The target is an IS200/IS605 family transposase from Bradymonas sediminis: MSFTRLRYHIVFATKYRARWISPAVEEVLYPVLGKVINDIGGQSIRINGVEDHVHLVCALPPSLCIDDSIRAMKSQSTCAIRRHFEHLSFFKWQRGFGCFTLNPVDMRGILAYVENQKQHHRRRDELQAMWERVEAR

The starting binder is a nanobody, numbered sequentially along its chain: QVQLVESGGGLVQAGGSLRLSCAASGSISSFNLMGWYRQAPGKQRELVAAIVSNGIIEYADSVKGRFTLSRDNAKNTVYLQMNSLKPEDTAVYYCNVYSREVYWGQGTQVTVSS

Folding the sequences together gives this model.
């Protein structure tokens, strides 16, 4: 028997950082992301975002590859968006992601940060800098 | 409230060219996507070309290299230059604007004869 507490803050953005994720798109996107996390054996804790990116807080079992888990999140959500929105039949995510382990003492702060994403519109600059570092590697 | 006005459709011989325009009127201050879709009889409406935010353009594979999308921001107008037209391009072409909501034009017929 193993005890794990593997919690992650995951971030990924639309291709071109395009502003495709309207409230109507969120109503399809967020439940699909939550379902994918649960179906692969994780626990969805919080999902939020803005027009061009999402923030996920979740727990994942130690048996899962992070890359494969996020690929499943992206693949299934892309499929759902393309199916539901005629004008977004070309929807896709940008290659890459941010994935950060969470200290239990930081959980309240991270959840508050994720919850407030729509109220903090300037967070795009921070996401863009993160993507530039990822793409430069 | 947004109104979309398409123009420029018509009948043309294969190999010919047409230029479609779509003017958005009303209170659009910004948009996330603006472009063209088309629907042939008995088929689903499909992407032709669209400008996403920050000037990036997506084209359907079937029109790449033949069609060029451009925009006049001062007039809230997008243009679709269609060159080397084929009978397969025959369809009703719809302007689409996506901001907070989705807006569709009434459509303009393009017919390409052999």
């Amino acid at each position: 028997m193993s005890f794990t507490r593997l919690r992650y803050h995951i971030v990924f953005a639309t291709k071109y950082r395009a502003r495709w994720i309207s409230p109507a798109v969120e109503e399809v996107l967020y439940p699909v992301l939550g379902k994918v996390i649960n179906d692969i054996g994780g626990q969805s804790i919080r999902i939020n975002g803005v027009e061009d990116h999402v923030h996920l807080v979740c727990a994942l079992p130690p048996s899962l590859c992070i890359d494969d888990s996020i690929r499943a999140m992206k693949s299934q959500s892309t499929c759902a968006i393309r199916r539901h929105f005629e004008h977004l039949s070309f929807f896709k995510w940008q290659r890459g992601f941010g994935c950060f382990t969470l200290n239990p003492v930081d959980m309240r702060g991270i959840l508050a940060y994720v919850e407030n994403q729509k109220q903090h519109h300037r967070r795009r600059d921070e996401l863009q800098a993160m993507w530039e570092r990822v793409e430069a590697r | 409230q947004v109104q979309l006005v398409e123009s420029g459709g018509g009948l043309v011989q294969a190999g010919g060219s047409l230029r479609l325009s779509c003017a958005a009127s009303g209170s659009i201050s910004s948009f996330n996507l603006m472009g063209w879709y088309r629907q042939a009889p008995g088929k689903q409406r499909e992407l032709v070309a669209a400008i996403v935010s920050n000037g990036i353009i997506e084209y359907a594979d079937s029109v790449k290299g033949r069609f060029t999308l451009s925009r006049d921001n001062a007039k809230n107008t997008v243009y679709l230059q269609m060159n080397s037209l084929k009978p397969e391009d025959t369809a009703v072409y719809y302007c689409n604007v996506y901001s907070r909501e989705v807006y569709w034009g009434q459509g303009t017929q393009v017919t390409v004869s052999s």

The site lies mostly in target loops, around Y16 to P23 and E86 to F90. At the start, binder N32 meets target R19, CDR2 covers target Y16, and binder Y98 in CDR3 spans both stretches. All structures are computed, and effects on binding are predicted from those models rather than measured.

What does N32V do in CDR1?

Prediction: It is very harmful. Binder N32 lies against target R19 and hydrogen-bonds to its backbone. Valine's side chain cannot make that bond, but the variant has no reliable placement, so the cause is uncertain.

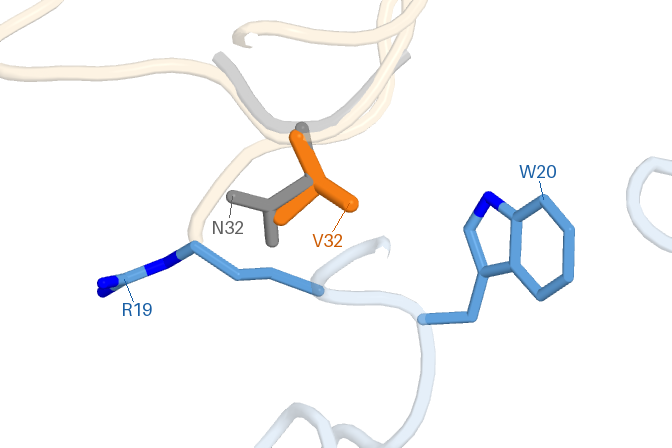
N32V overlaid on the earlier pose, with the old side chain gray, the new one orange, and target R19 and W20 blue. Only one of the repeated predictions is pictured each time, with dashes for its possible hydrogen bonds; the text counts only contacts that most of the models share.

How does S53L fare in CDR2?

Prediction: The modelled interface deteriorates. Serine has no steady partner, and leucine only grazes target Y16. Binder W104 gains target E86, while binder Y98 loses its packing against target S22.

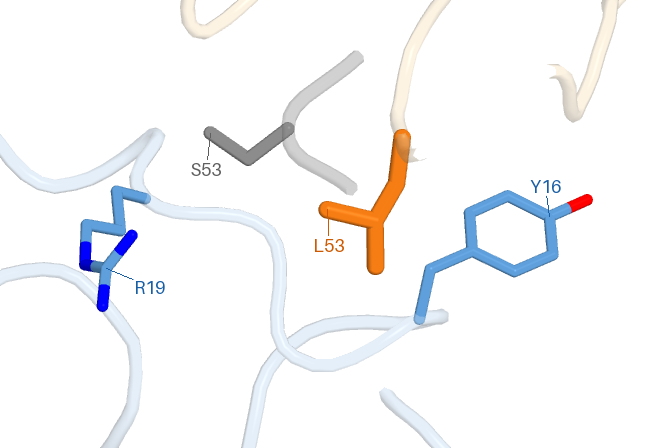
S53L with target Y16 and R19.

What if N32Q, N54Y and V102Y come together?

Prediction: The trio is very harmful, leaving the binding pose uncertain. It alters the partners of target R19 and H87 and enlarges the previously unengaged binder position 54, so no single swap can be blamed.

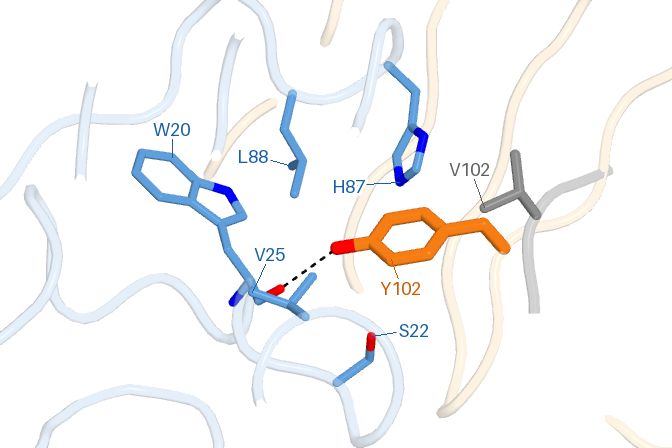
V102Y with target W20, S22, V25, H87 and L88.

What follows from N96F in CDR3?

Prediction: The interface deteriorates sharply. Binder N96 only brushes target H87. There may be no room for a ring here, though no trustworthy pose emerges to check this.

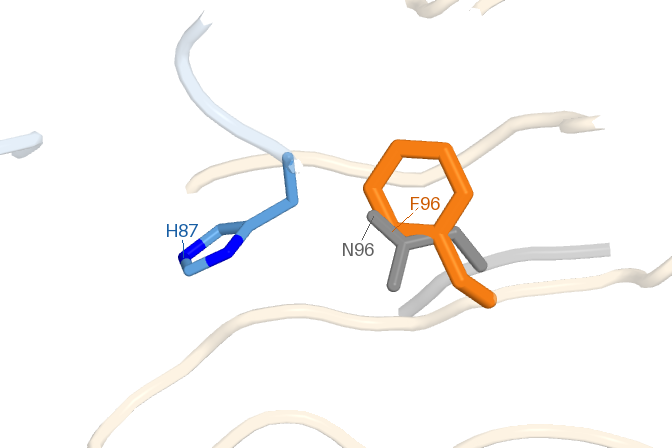
N96F with target H87.

How about S53Q with Y98W?

Prediction: The pair is helpful and becomes the current lead. Tryptophan keeps target W20, H87 and L88 but gives up tyrosine's hydrogen bonds. Binder Q53 skims target Y16 to R19, and binder E58 gains target F90. Either swap could account for the gain.

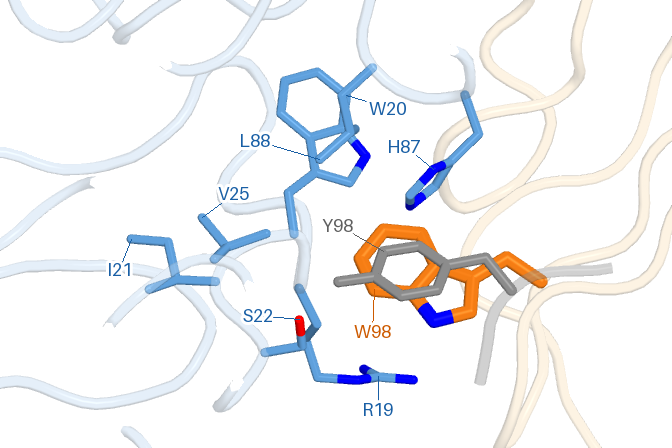
Y98W with target W20, S22, H87 and L88.

What do V52I, W98Y and V102P do together?

Prediction: They are harmless but bring no gain, so the lead stands. Binder I52 trades target F90 for A18, tyrosine recovers its hydrogen bonds, and proline keeps target H87. Binder Q53 and N54 also bond to the target backbone, so extra bonds need not mean a better design.

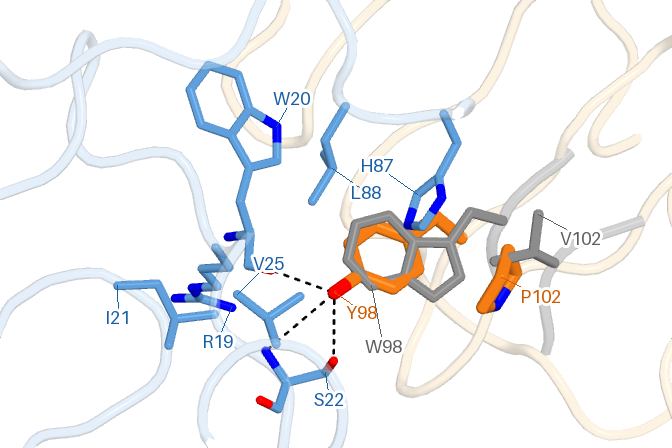
W98Y and V102P with target W20, S22 and H87.

Where do Q53P, E58L and W98H take the design?

Prediction: The modelled interface deteriorates badly, with no dependable pose. Leucine cannot make binder E58's hydrogen bond to target Y16, proline restricts the backbone, and histidine offers a smaller ring. Any of these might contribute.

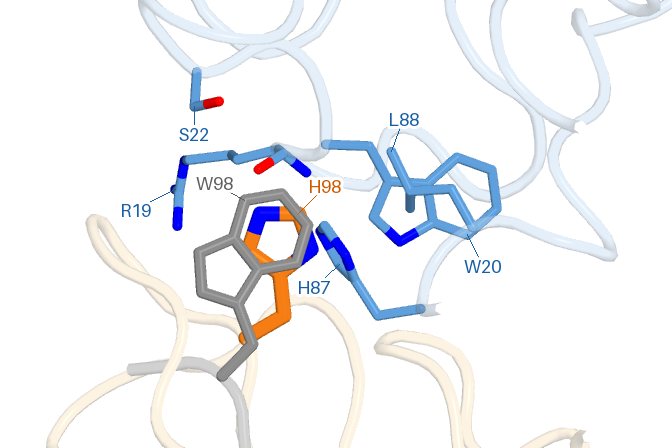
W98H with target W20, H87 and L88.

What happens with N32W?

Prediction: On this lead it is very harmful. Asparagine, which bonds to the backbone of target R19, gives way to a bulky ring, and the model cannot place the binder with confidence.

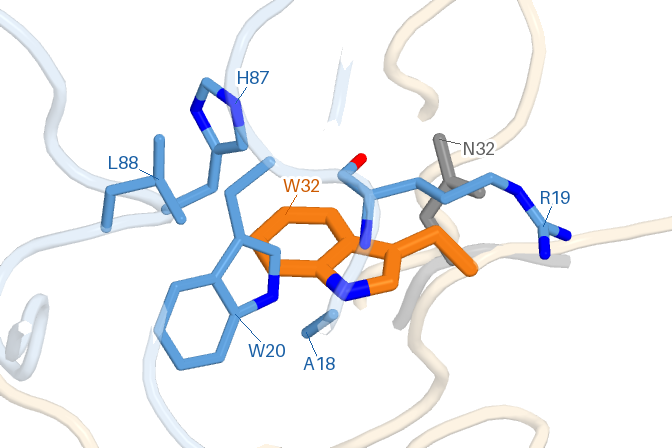
N32W overlaid on the earlier pose, with target A18, R19 and W20.

What does W98H do alone?

Prediction: It is very harmful. Histidine retains target W20 and H87 but loses L88, and binder V52 leaves target F90. Binder Q53 gains a backbone bond to target R17, yet the smaller ring probably covers too little of this largely hydrophobic patch.

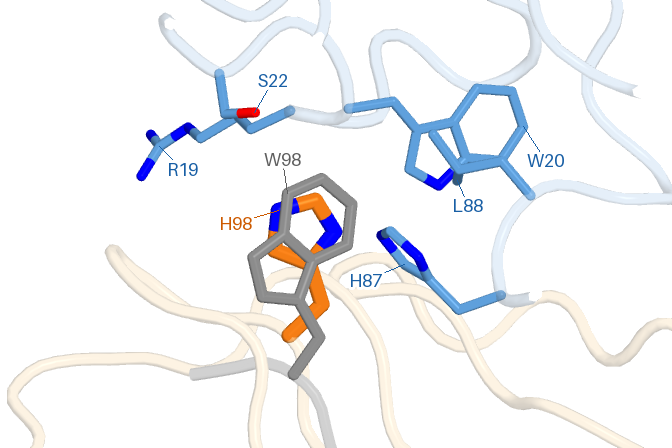
W98H with target R19, W20, S22, H87 and L88.

How do L33Q, W98Y and V102S fare?

Prediction: The modelled interface improves, and all three join S53Q in the current lead. Binder Q33 keeps leucine's contact with target F90 and adds hydrogen bonds to target W20 and the H87 backbone. Tyrosine bonds to target S22 and the W20 backbone, and serine to target H87.

Nearby, binder A50 takes over target F90 from binder V52, which gains target A18, and binder N54 bonds to the target Y16 backbone. Better pairing of polar groups may explain the gain, but no swap is isolated.

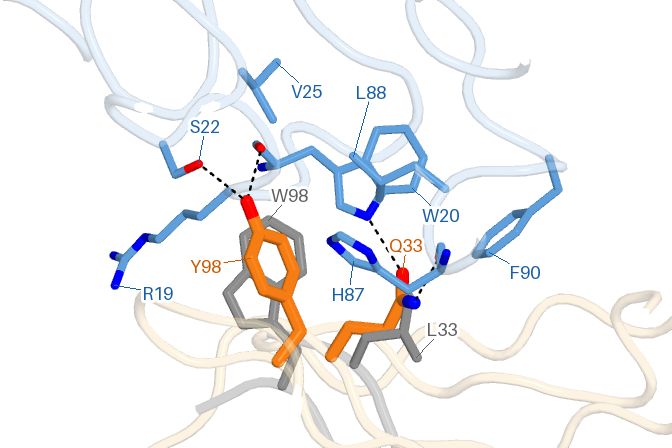
W98Y and L33Q with target W20, S22, H87 and F90.

What about Q33Y?

Prediction: This step is very harmful. Tyrosine still touches target F90 but loses both of glutamine's hydrogen bonds, and CDR2's contacts shift. The position seems to suit a slim amide better than a large ring.

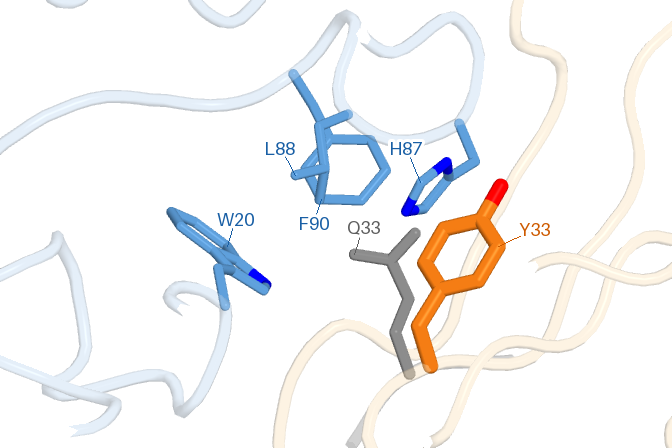
Q33Y with target W20, H87, L88 and F90.

What does R100I do in CDR3?

Prediction: The interface is essentially unchanged, and the swap is not kept. Arginine only skims target S22 and P23, and isoleucine only S22, as might be expected at the rim.

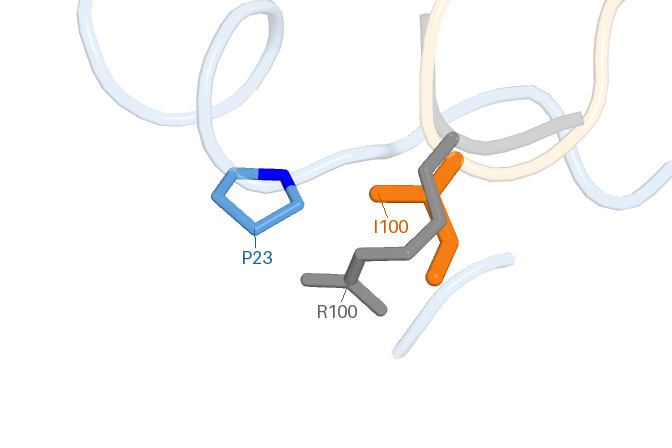
R100I with target P23.

What comes of V52I, Q53L and I56V?

Prediction: Together they are harmful. In the current lead, binder Q53 bonds to the backbones of target R17 and R19, whereas leucine merely grazes R19. Binder I52 trades target W20 for Y16, which binder V56 still touches. The lost bonds are a plausible cause, though not a proven one.

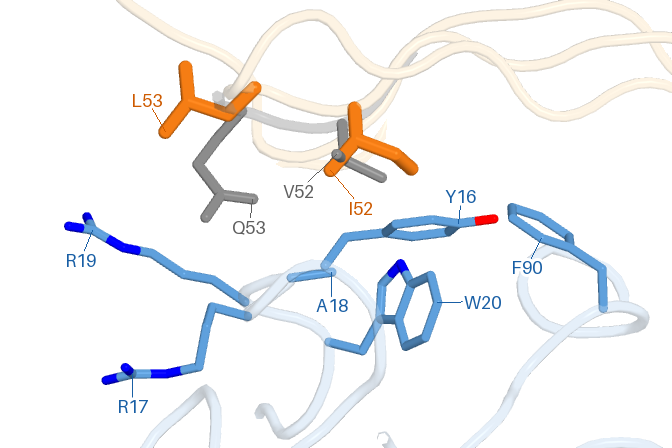
V52I and Q53L with target Y16 to W20 and F90.

How does N32L with Q53W turn out?

Prediction: The interface deteriorates severely, and no pose is credible. Both swaps remove amides that bond to the target backbone around R19, which may loosen the hold on that loop.

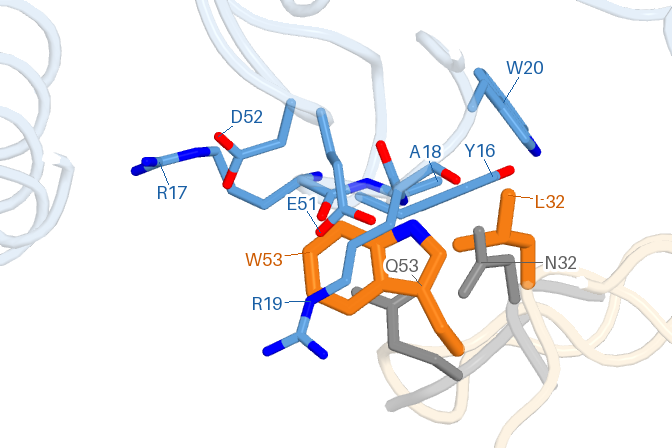
Q53W and N32L overlaid on the earlier pose, with target Y16 to W20.

What does N32W do on the current lead?

Prediction: Here it is helpful, and it is carried forward. Tryptophan gives up the backbone bond but spreads across target R19, W20, I21, S22 and E51. The lead on which this swap was harmful differs only at binder positions 33, 98 and 102, so those residues presumably decide whether the ring can settle.

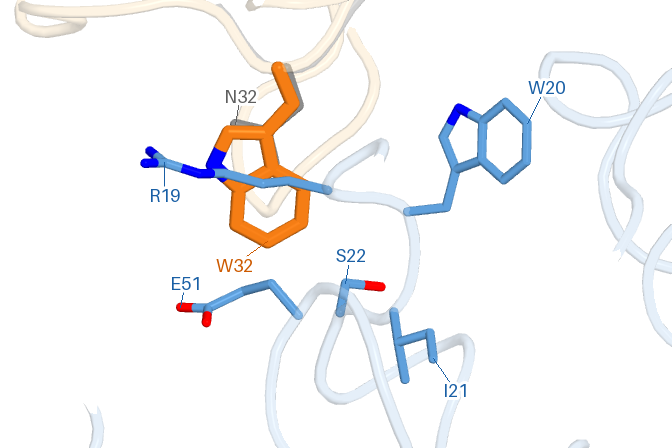
N32W with target R19, W20, I21, S22 and E51.

What results from W32L, E58L and Y98H?

Prediction: The combination is very harmful. Binder L32 reaches only target R19, and binder L58 touches target Y16 without bonding to it. Histidine bonds to target H87 but abandons W20, S22 and L88. Binder Q53 loses its backbone bonds too, so the damage looks widely shared.

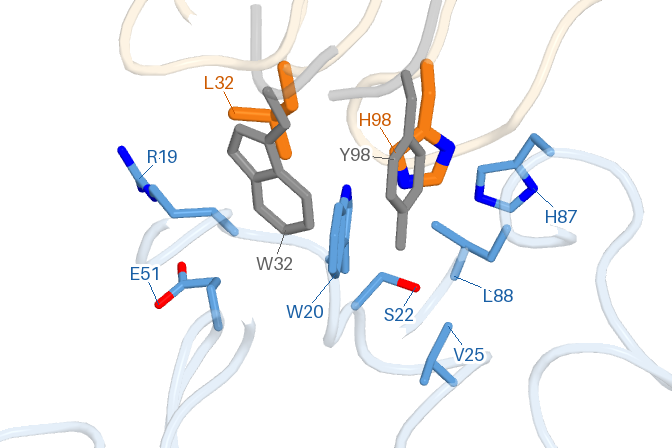
Y98H and W32L with target R19, W20, S22 and H87.

How do W32Q, Y98L and R100W play out?

Prediction: The modelled interface deteriorates greatly. Binder Q32 keeps only target R19, and binder L98 only target H87. Binder W100 moves from target P23 to S22 and E51, apparently too little to replace two rings and tyrosine's hydrogen bonds.

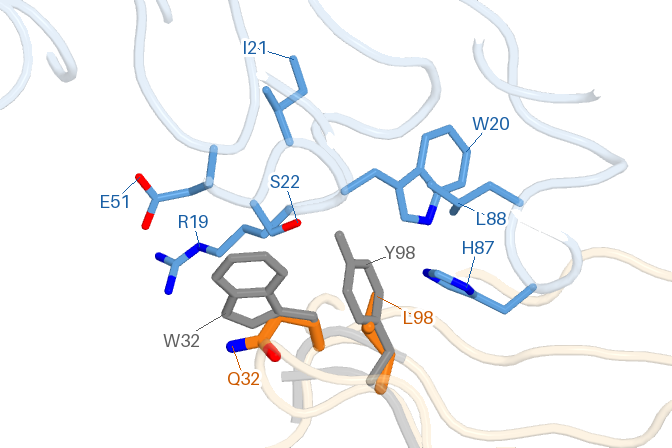
Y98L and W32Q with target R19, W20, S22, E51 and H87.

The best design carries N32W, L33Q, S53Q and V102S, and its confidently modelled interface is predicted to be far better than the starting one: QVQLVESGGGLVQAGGSLRLSCAASGSISSFWQMGWYRQAPGKQRELVAAIVQNGIIEYADSVKGRFTLSRDNAKNTVYLQMNSLKPEDTAVYYCNVYSRESYWGQGTQVTVSS

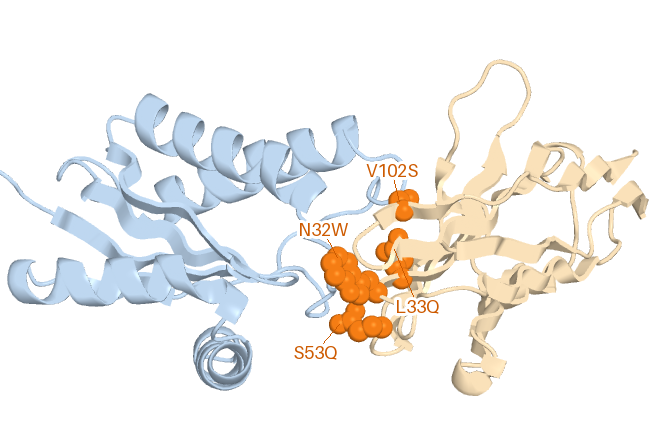
The final complex, with the target pale blue, the binder pale orange, and side chains that differ from the start as orange spheres.

The predictions favor a large aromatic at binder position 98, spanning target W20, H87 and L88. Tyrosine adds hydrogen bonds, and tryptophan also serves in an earlier lead. They favor glutamine at binder 33, bonding to target W20 and H87, and at binder 53, bonding to the target backbone at R17 and R19, although both arrived with other swaps. Tryptophan at binder 32 adds broad coverage, but helped only alongside binder Q33, Y98 and S102.

Around this core, binder I56 and E58 hold target Y16, binder L47 and A50 meet target F90, and binder Y37 bonds to target H87, while binder 100 tolerates isoleucine. The predictions disfavor histidine at binder 98, tyrosine at 33, phenylalanine at 96, valine at 32 and leucine at 53. Overall, they favor rings where the target offers a broad surface and polar side chains where its loops expose backbone.